User: The target is a CARD domain-containing protein from teleost fish. Where does my minibinder sit on it?

Target: MSDISESIKDAVISVLPSVPEETLTLLVETILHQGVESKDDLQYIREQEIAEVIRPIQCRKLLNAWK

Starting binder: QELSEEEEEAAEDLFFDFNQAILLYLFRPFKRFLRRLARRLQQQGGSAGEIRAAEREAMSRFLQAFRRFRQATREIFFRILRSQ

Structure prediction before any mutation:
């Protein structure tokens, strides 16, 4: 996977360090397929785009950290 | 029957866990499908941009289908719980 994939993975782990590896992989792929090309793009991710993968409180934590 | 606030929280957790397990289970073969799709498009002369667009569309359709499944099963799941 690309450098952006690792950057997104790190950005998730810094906020949600306990997320299981399979869930993390799915979350990163979900984000990548939104068209994210840099860490700066994470600020534009919306809750509905990741809500299937993680719980609402986890969504809020990620999105607040990425603003 | 009306569920207590505690019972609703437990039911929501169970419903999320059930659906997340299904999603993760389906994602494995879907990843293989995406790899095959990308290889096929590359063999047909597709650019990197065209391949990424196709993967994005497939992923969008995968998640959309799962959202419809989750919505359909949610009403049934809670109706059953409230009927007890």
């Amino acid at each position: 996977m690309s450098d952006i994939s690792e950057s997104i993975k790190d950005a998730v782990i810094s906020v949600l360090p306990s997320v299981p590896e399979e869930t993390l992989t799915l979350l990163v792929e979900t984000i990548l397929h939104q068209g994210v090309e840099s860490k700066d793009d994470l600020q534009y991710i919306r809750e509905q785009e990741i809500a299937e993968v993680i719980r609402p409180i986890q969504c809020r934590k990620l999105l607040n950290a990425w603003k | 029957q009306e569920l207590s606030e505690e019972e609703e929280e437990a039911a929501e957790d169970l419903f999320f866990d059930f659906n997340q397990a299904i999603l993760l289970y389906l994602f494995r073969p879907f990843k293989r499908f995406l790899r095959r799709l990308a290889r096929r498009l590359q063999q047909q002369g597709g650019s990197a941009g065209e391949i990424r667009a196709a993967e994005r569309e497939a992923m969008s359709r995968f998640l959309q289908a799962f959202r419809r499944f989750r919505q359909a099963t949610r009403e049934i799941f809670f109706r059953i719980l409230r009927s007890q």

Expert: The site is mostly helical, mixing hydrophobic target residues L26, V53 and I54 with charged E22, E52 and R55. The binder's first helix supplies F16, L23, L24 and F27 for packing, pairs D13 and D17 with target R55, and pairs R28 with target E22. Its second helix reaches target E29, H33 and E52. All structures and binding effects here are computed, not measured, and may be mistaken.

User: Claim: mutating the binder R to E at position 32, Q to G at 43, R to S at 52 and R to A at 56 leaves binding about equal. True or false?

Expert: False; predicted binding is far worse. Binder R56 originally rests against target H33, and R52 grazes target L32 and H33. Shorter side chains may lose that support, but the candidate cannot be placed reliably.

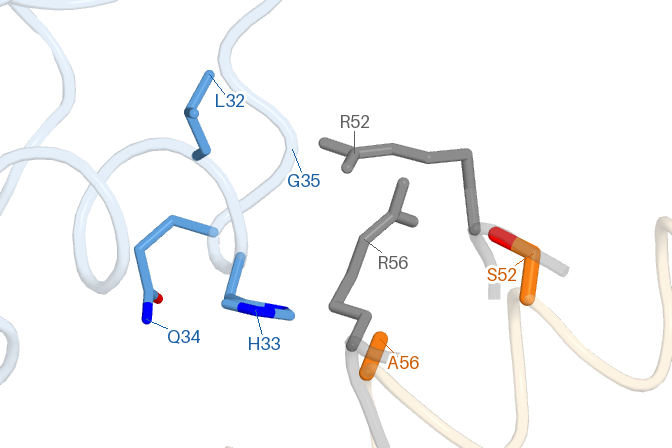
R to A at 56 and R to S at 52 near target L32 and H33, with old side chains gray, new ones orange and target residues blue. Here and below, any dashes link polar atoms that lie close in one sampled model; the text goes by what most predictions agree on, which may be fewer bonds.

User: How do D to W at position 17, F to Q at 27 and R to Q at 56 look for binding?

Expert: Poor; predicted binding deteriorates sharply, with no dependable pose. Tryptophan cannot keep the salt bridge to target R55, and glutamine probably replaces binder F27 poorly against target L26.

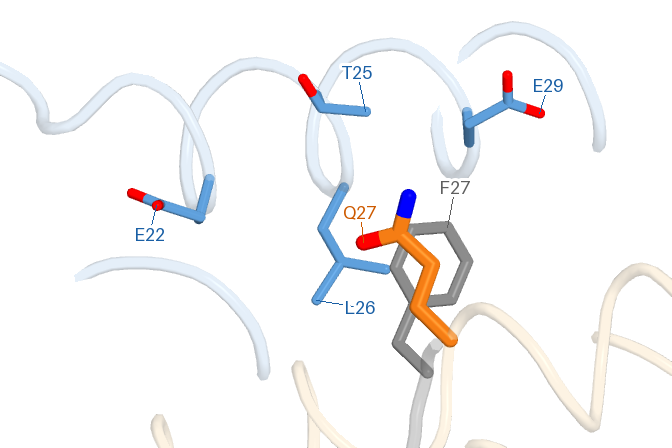
F to Q at 27, beside target T25, L26 and E29.

User: With F to E at position 16, L to S at 24 and R to Q at 67, does the candidate bind less well than the parent sequence?

Expert: Yes, far less well in the prediction, and its placement is uncertain. The parent's F16 covers target I54 and R55, its L24 meets target E22 and L26, and its R67 pairs with target E52. Both hydrophobic packing and charge pairing plausibly suffer.

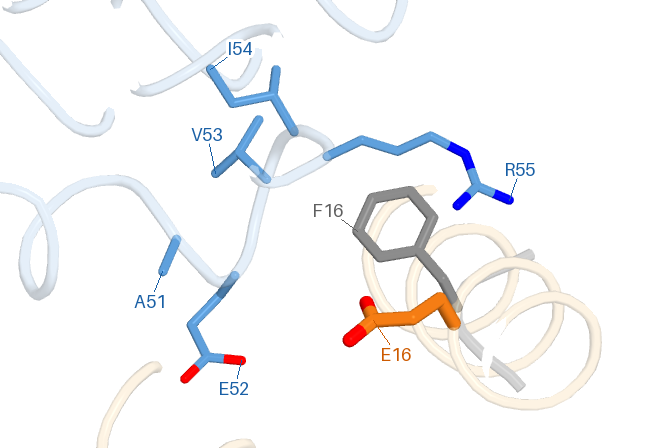
F to E at 16, beside target I54 and R55.

User: Do E to P at position 5, S to G at 60 and Q to A at 71 cost us any binding?

Expert: No, they gain predicted binding, and this becomes the parent sequence. None of the old residues holds a steady contact. Binder G60 now brushes target H33, and binder R56 gains a backbone hydrogen bond with that histidine. Glycine may allow a closer approach, though its effect is not isolated.

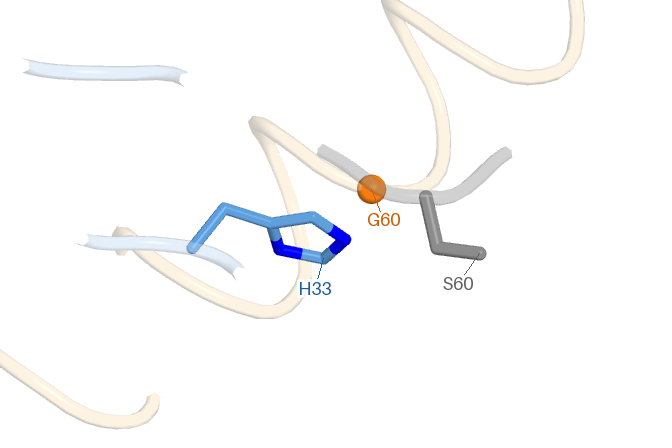
S to G at 60, beside target H33.

User: Should L to H at position 23, G to A at 46, R to A at 56 and M to F at 59 count as a gain of binding?

Expert: No, the candidate loses predicted binding. Binder F59 adds target L26 and T30 to methionine's contacts, but binder H23 loses target E52, and A56 gives up the hydrogen bond and packing with target H33. Those losses may outweigh the addition.

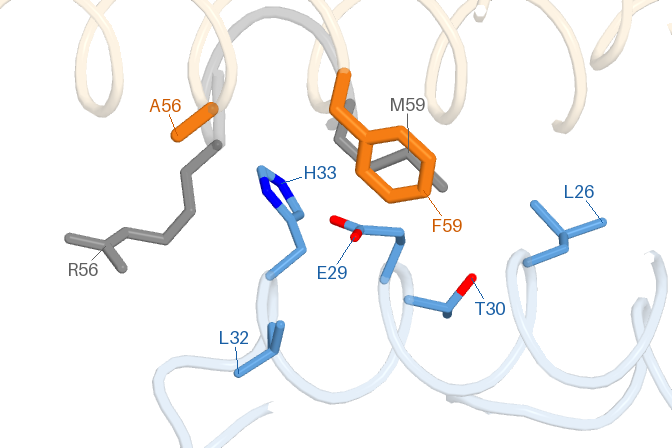
M to F at 59 and R to A at 56, near target L26, T30 and H33.

User: Claim: F to Y at positions 16 and 66, M to Y at 59 and R to I at 70 leave binding about equal. True or false?

Expert: False; modelled binding is far worse, with no trustworthy pose. All four positions touch the target in the parent. Burying three new hydroxyls could be costly, as could removing a positive charge beside target E52.

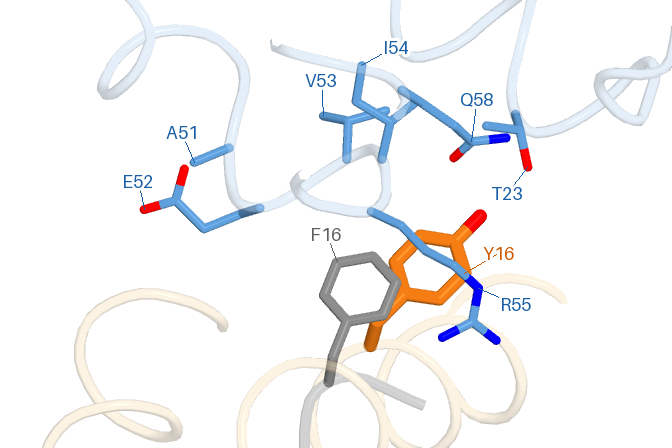
F to Y at 16, beside target V53, I54 and R55.

User: How do F to I at position 18, F to Y at 27, K to R at 31 and M to F at 59 look?

Expert: Promising: predicted binding improves, making this the parent sequence. Binder F59 spans target L26, E29, T30 and H33, where methionine reaches only E29 and H33. Binder Y27 keeps the same partners, I18 and R31 make little or no contact, and R56 lets go of target H33. The ring's broader packing may help, but it also appears in a losing candidate, so context matters.

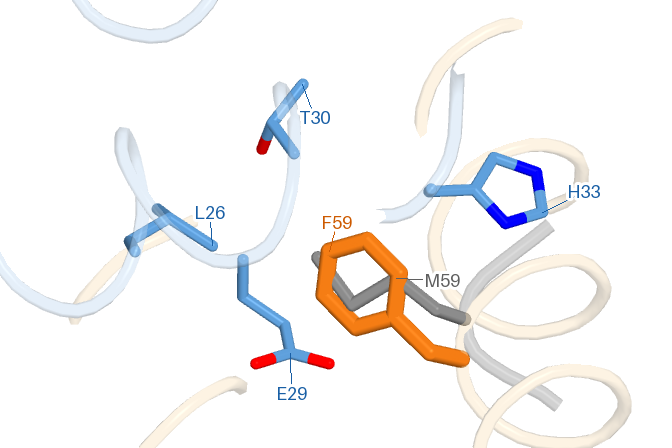
M to F at 59, beside target L26, E29, T30 and H33.

User: With L to I at position 23, R to L at 28 and L to A at 63, does the candidate bind less well?

Expert: Yes, much less well, as modelled. Binder I23 keeps leucine's partners and A63 is peripheral, but L28 loses the salt bridge to target E22, a plausible cause. Binder R67 also loses its hydrogen bond to the backbone of target E49.

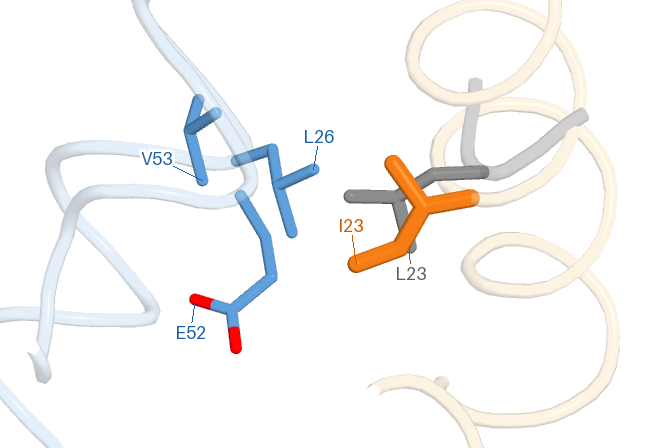
L to I at 23, beside target L26, E52 and V53.

User: Do N to S at position 19, Q to H at 20 and P to E at 29 cost us anything?

Expert: No, predicted binding rises, and this becomes the parent sequence. Binder H20 keeps glutamine's hydrogen bond to the backbone of target V53 and now packs against that valine, as does binder L23. Binder S19 and E29 have no steady contacts, though removing proline may stabilize the first helix.

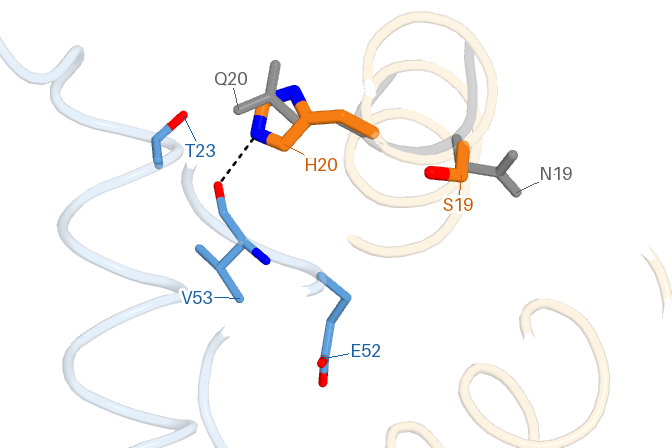
Q to H at 20 and N to S at 19, near target T23, E52 and V53.

User: Should L to M at position 23, L to Q at 24 and R to K at 70 be considered a gain?

Expert: No, predicted binding falls steeply. Binder Q24 trades packing against target E22 for a hydrogen bond to target T23, while K70 stays on target E52. Binder M23 and F16 both lack contact with target V53, suggesting a loosened hydrophobic center.

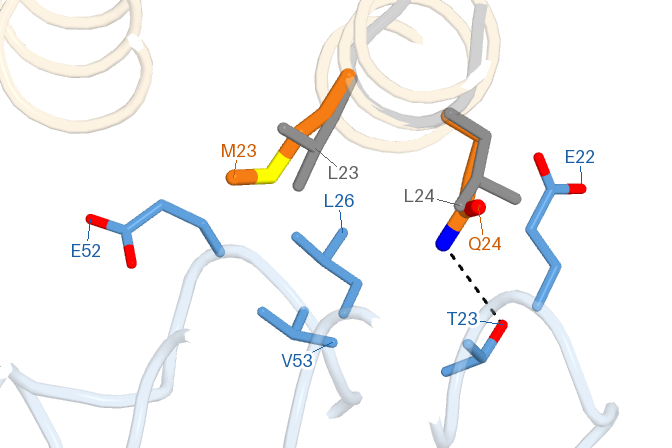
L to M at 23 and L to Q at 24, near target T23, L26 and V53.

User: Claim: D to Q at position 13, F to M at 16, R to S at 31 and L to K at 63 leave binding about equal. True or false?

Expert: False; computed binding is far worse. Binder K63 bonds to target T30 and E52, but F66 and R67 stop packing against that glutamate. Binder M16 loses the ring's hold on target V53, I54 and R55, and positions 13 and 31 lose faint contacts. New polar bonds apparently cannot replace the packing.

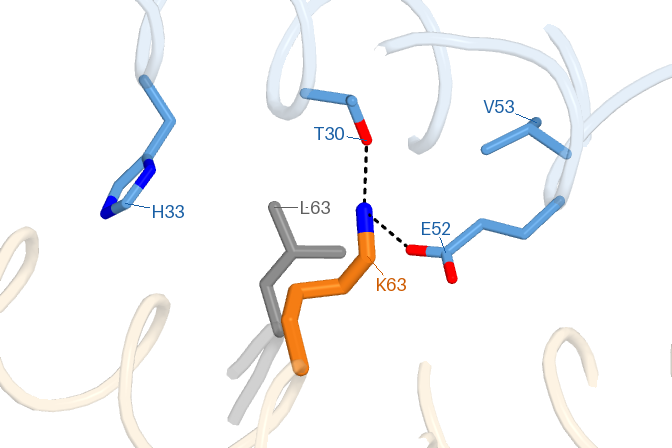
L to K at 63, beside target T30, H33 and E52.

User: How do F to V at position 16, D to E at 17, L to F at 23 and L to K at 24 look?

Expert: Poor; predicted binding declines. Binder E17 and F23 preserve their predecessors' contacts, K24 shifts from target E22 to T23, and H20 changes backbone partners. Binder V16 makes no steady contact, probably because valine is too short to reach the target loop.

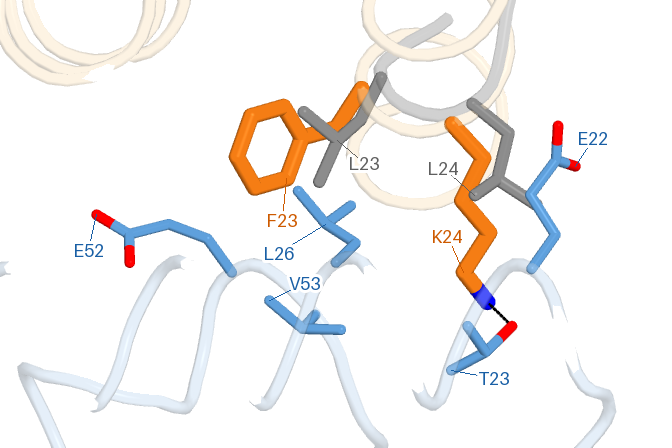
L to F at 23 and L to K at 24, near target E22, T23 and L26.

User: With Q to H at position 1, R to A at 56 and A to P at 72, does the candidate bind less well?

Expert: No, about as well by prediction, and the parent sequence stays. None of these positions has a steady contact before or after. Binder R56 is already off target H33 in this parent, which may explain why alanine is tolerated.

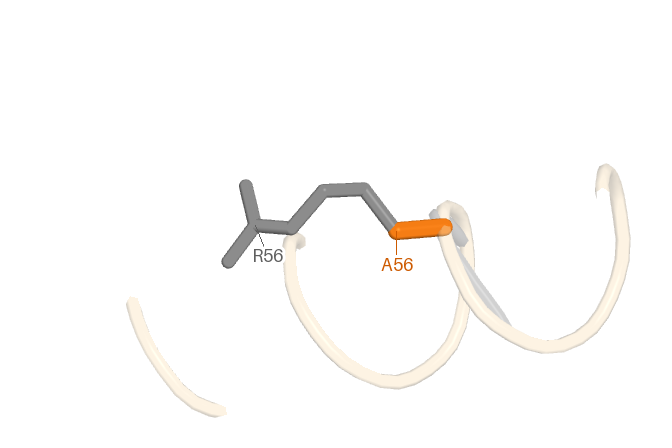
R to A at 56, with no target residue near enough to draw.

User: Do F to N at position 16, L to Y at 24 and R to N at 67 cost us any binding?

Expert: Yes, a large loss is predicted. Binder Y24 adds hydrogen bonds to target T23 and V53, but H20 loses that valine. Neither asparagine engages the target, so abandoning the loop around target I54 and the salt bridge to target E52 likely dominates.

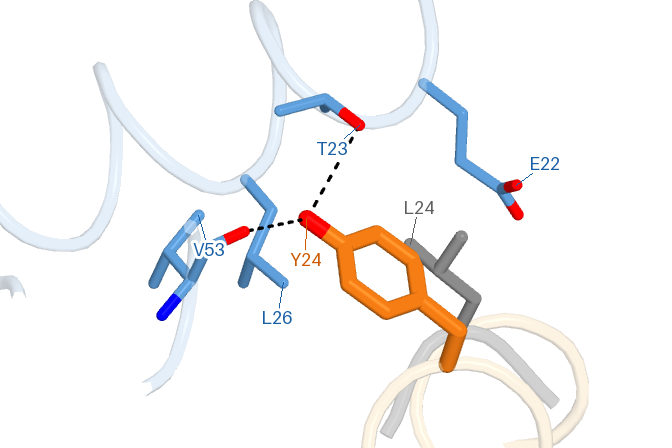
L to Y at 24, beside target E22, T23, L26 and V53.

User: Should L to R at position 23, R to Y at 31 and 67, and F to Y at 66 count as a gain?

Expert: No, expected binding drops greatly, and no reliable pose emerges. Possible reasons are placing a charge against hydrophobic target L26 and V53, and removing one that pairs with target E52.

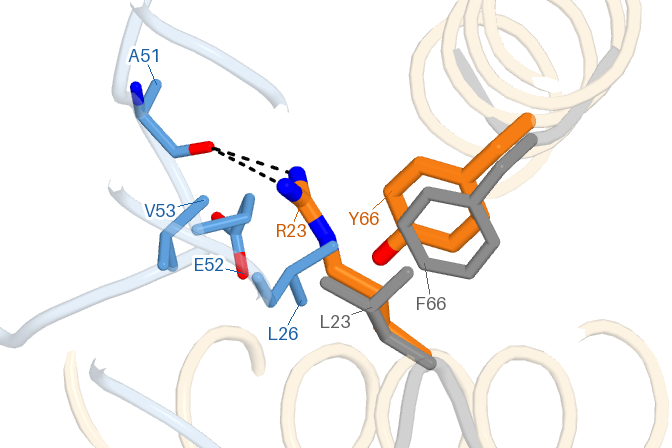
L to R at 23 and F to Y at 66, near target L26, E52 and V53.

User: Claim: D to E at position 13, R to Q at 67 and R to K at 70 leave binding about equal. True or false?

Expert: False; predicted binding is worse. Binder E13 still only skims target R55. Binder Q67 touches target E52 but lacks arginine's salt bridge and its bond to the target E49 backbone. A new bridge from binder K70 to target E52 seems insufficient, and binder F16 and H20 lose packing with target V53.

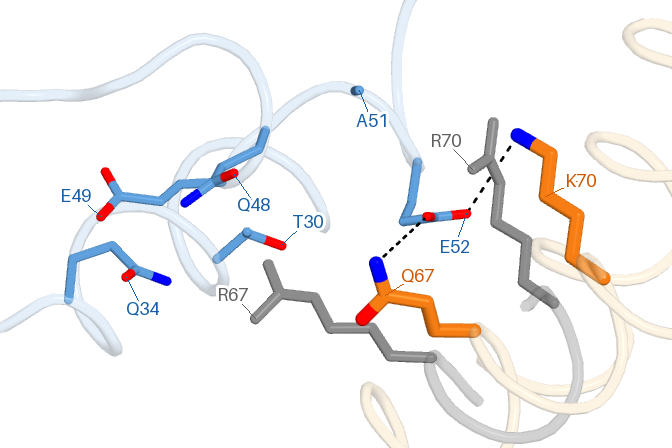
R to Q at 67 and R to K at 70, near target E49 and E52.

User: How do F to W at position 16, R to T at 31 and F to S at 59 look?

Expert: Poor; modelled binding weakens greatly. Binder W16 keeps the old packing and adds a hydrogen bond to the target A51 backbone, while T31 loses only a glancing contact. Suspicion falls on binder S59, which merely grazes target E29 where phenylalanine covers a stretch of helix.

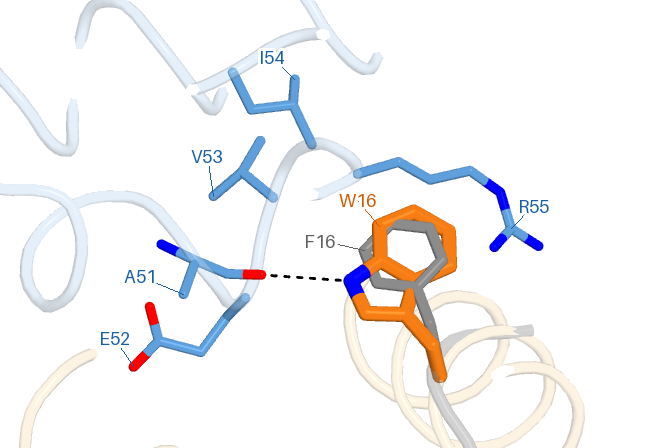
F to W at 16, beside target A51, V53, I54 and R55.

User: With F to E at position 16, L to R at 23 and R to Y at 67, does the candidate bind less well?

Expert: Yes, far less well by prediction, leaving its position unresolved. Both hydrophobic residues flanking target V53 become charged, and an arginine paired with target E52 disappears. Any of these could contribute.

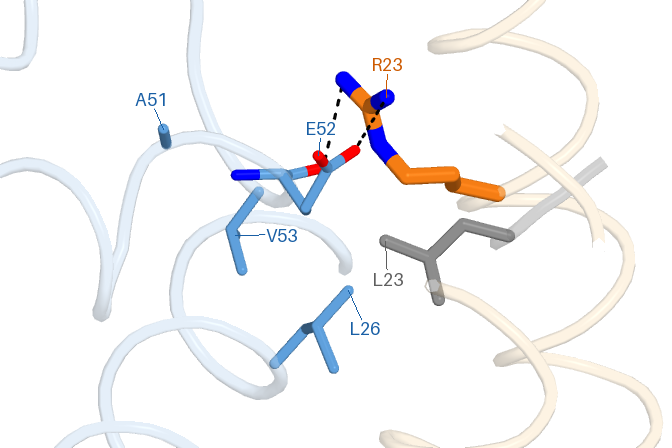
L to R at 23, beside target L26, E52 and V53.

User: Do F to W at position 16, D to Y at 17 and Y to M at 27 cost us anything?

Expert: Yes, much predicted binding is lost. Binder W16 misses target V53, Y17 forfeits the salt bridge to target R55, and M27 keeps target L26 but loses T25. A new bridge from binder R31 to target E29 apparently cannot compensate.

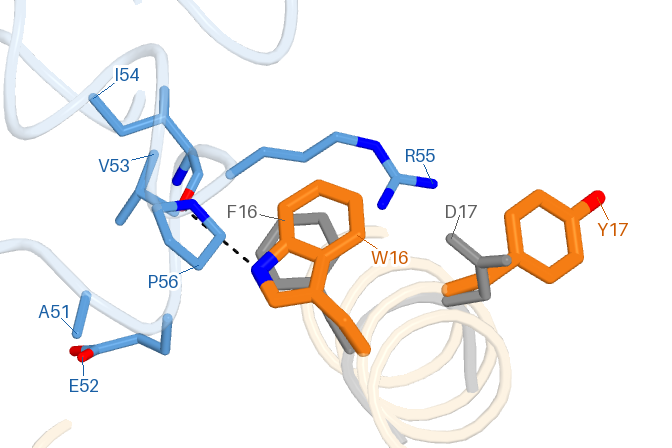
F to W at 16 and D to Y at 17, near target V53, I54 and R55.

User: Which design comes out best, and what does this target want?

Expert: The best is the parent sequence that introduces H20, with predicted binding far better than the start. It carries P5, G60 and A71, then I18, Y27, R31 and F59, then S19, H20 and E29.

Final binder: QELSPEEEEAAEDLFFDISHAILLYLYREFRRFLRRLARRLQQQGGSAGEIRAAEREAFGRFLQAFRRFRAATREIFFRILRSQ

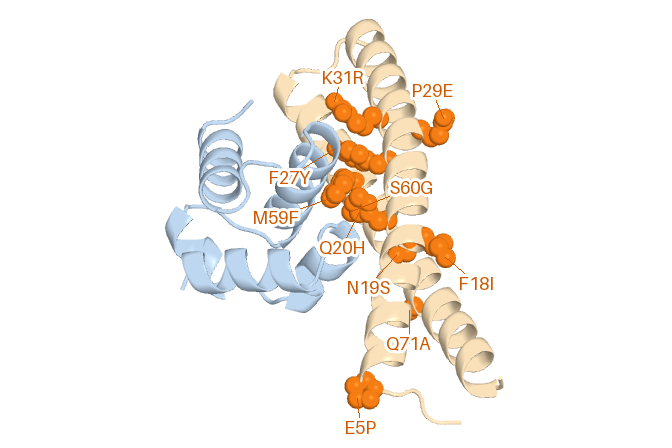
The final complex, with the target pale blue, the binder pale orange and side chains differing from the start as orange spheres.

The predictions favor a hydrophobic center: binder F16 against target V53, I54 and R55, binder L23 against target L26 and V53, an aromatic ring at binder position 27 over target T25 and L26, and binder F59 along the target helix from L26 to H33. Binder H20 adds packing and a backbone hydrogen bond at target V53.

Around that center, they favor complementary charges: an acid at binder position 17 for target R55, binder R28 with L24 at target E22, and binder R67, supported by F66 and R70, at target E52.

They disfavor small or charged replacements in the center and removal of those salt bridges, even when new hydrogen bonds appear elsewhere. Because every candidate combines mutations, each preference for a single position remains an inference.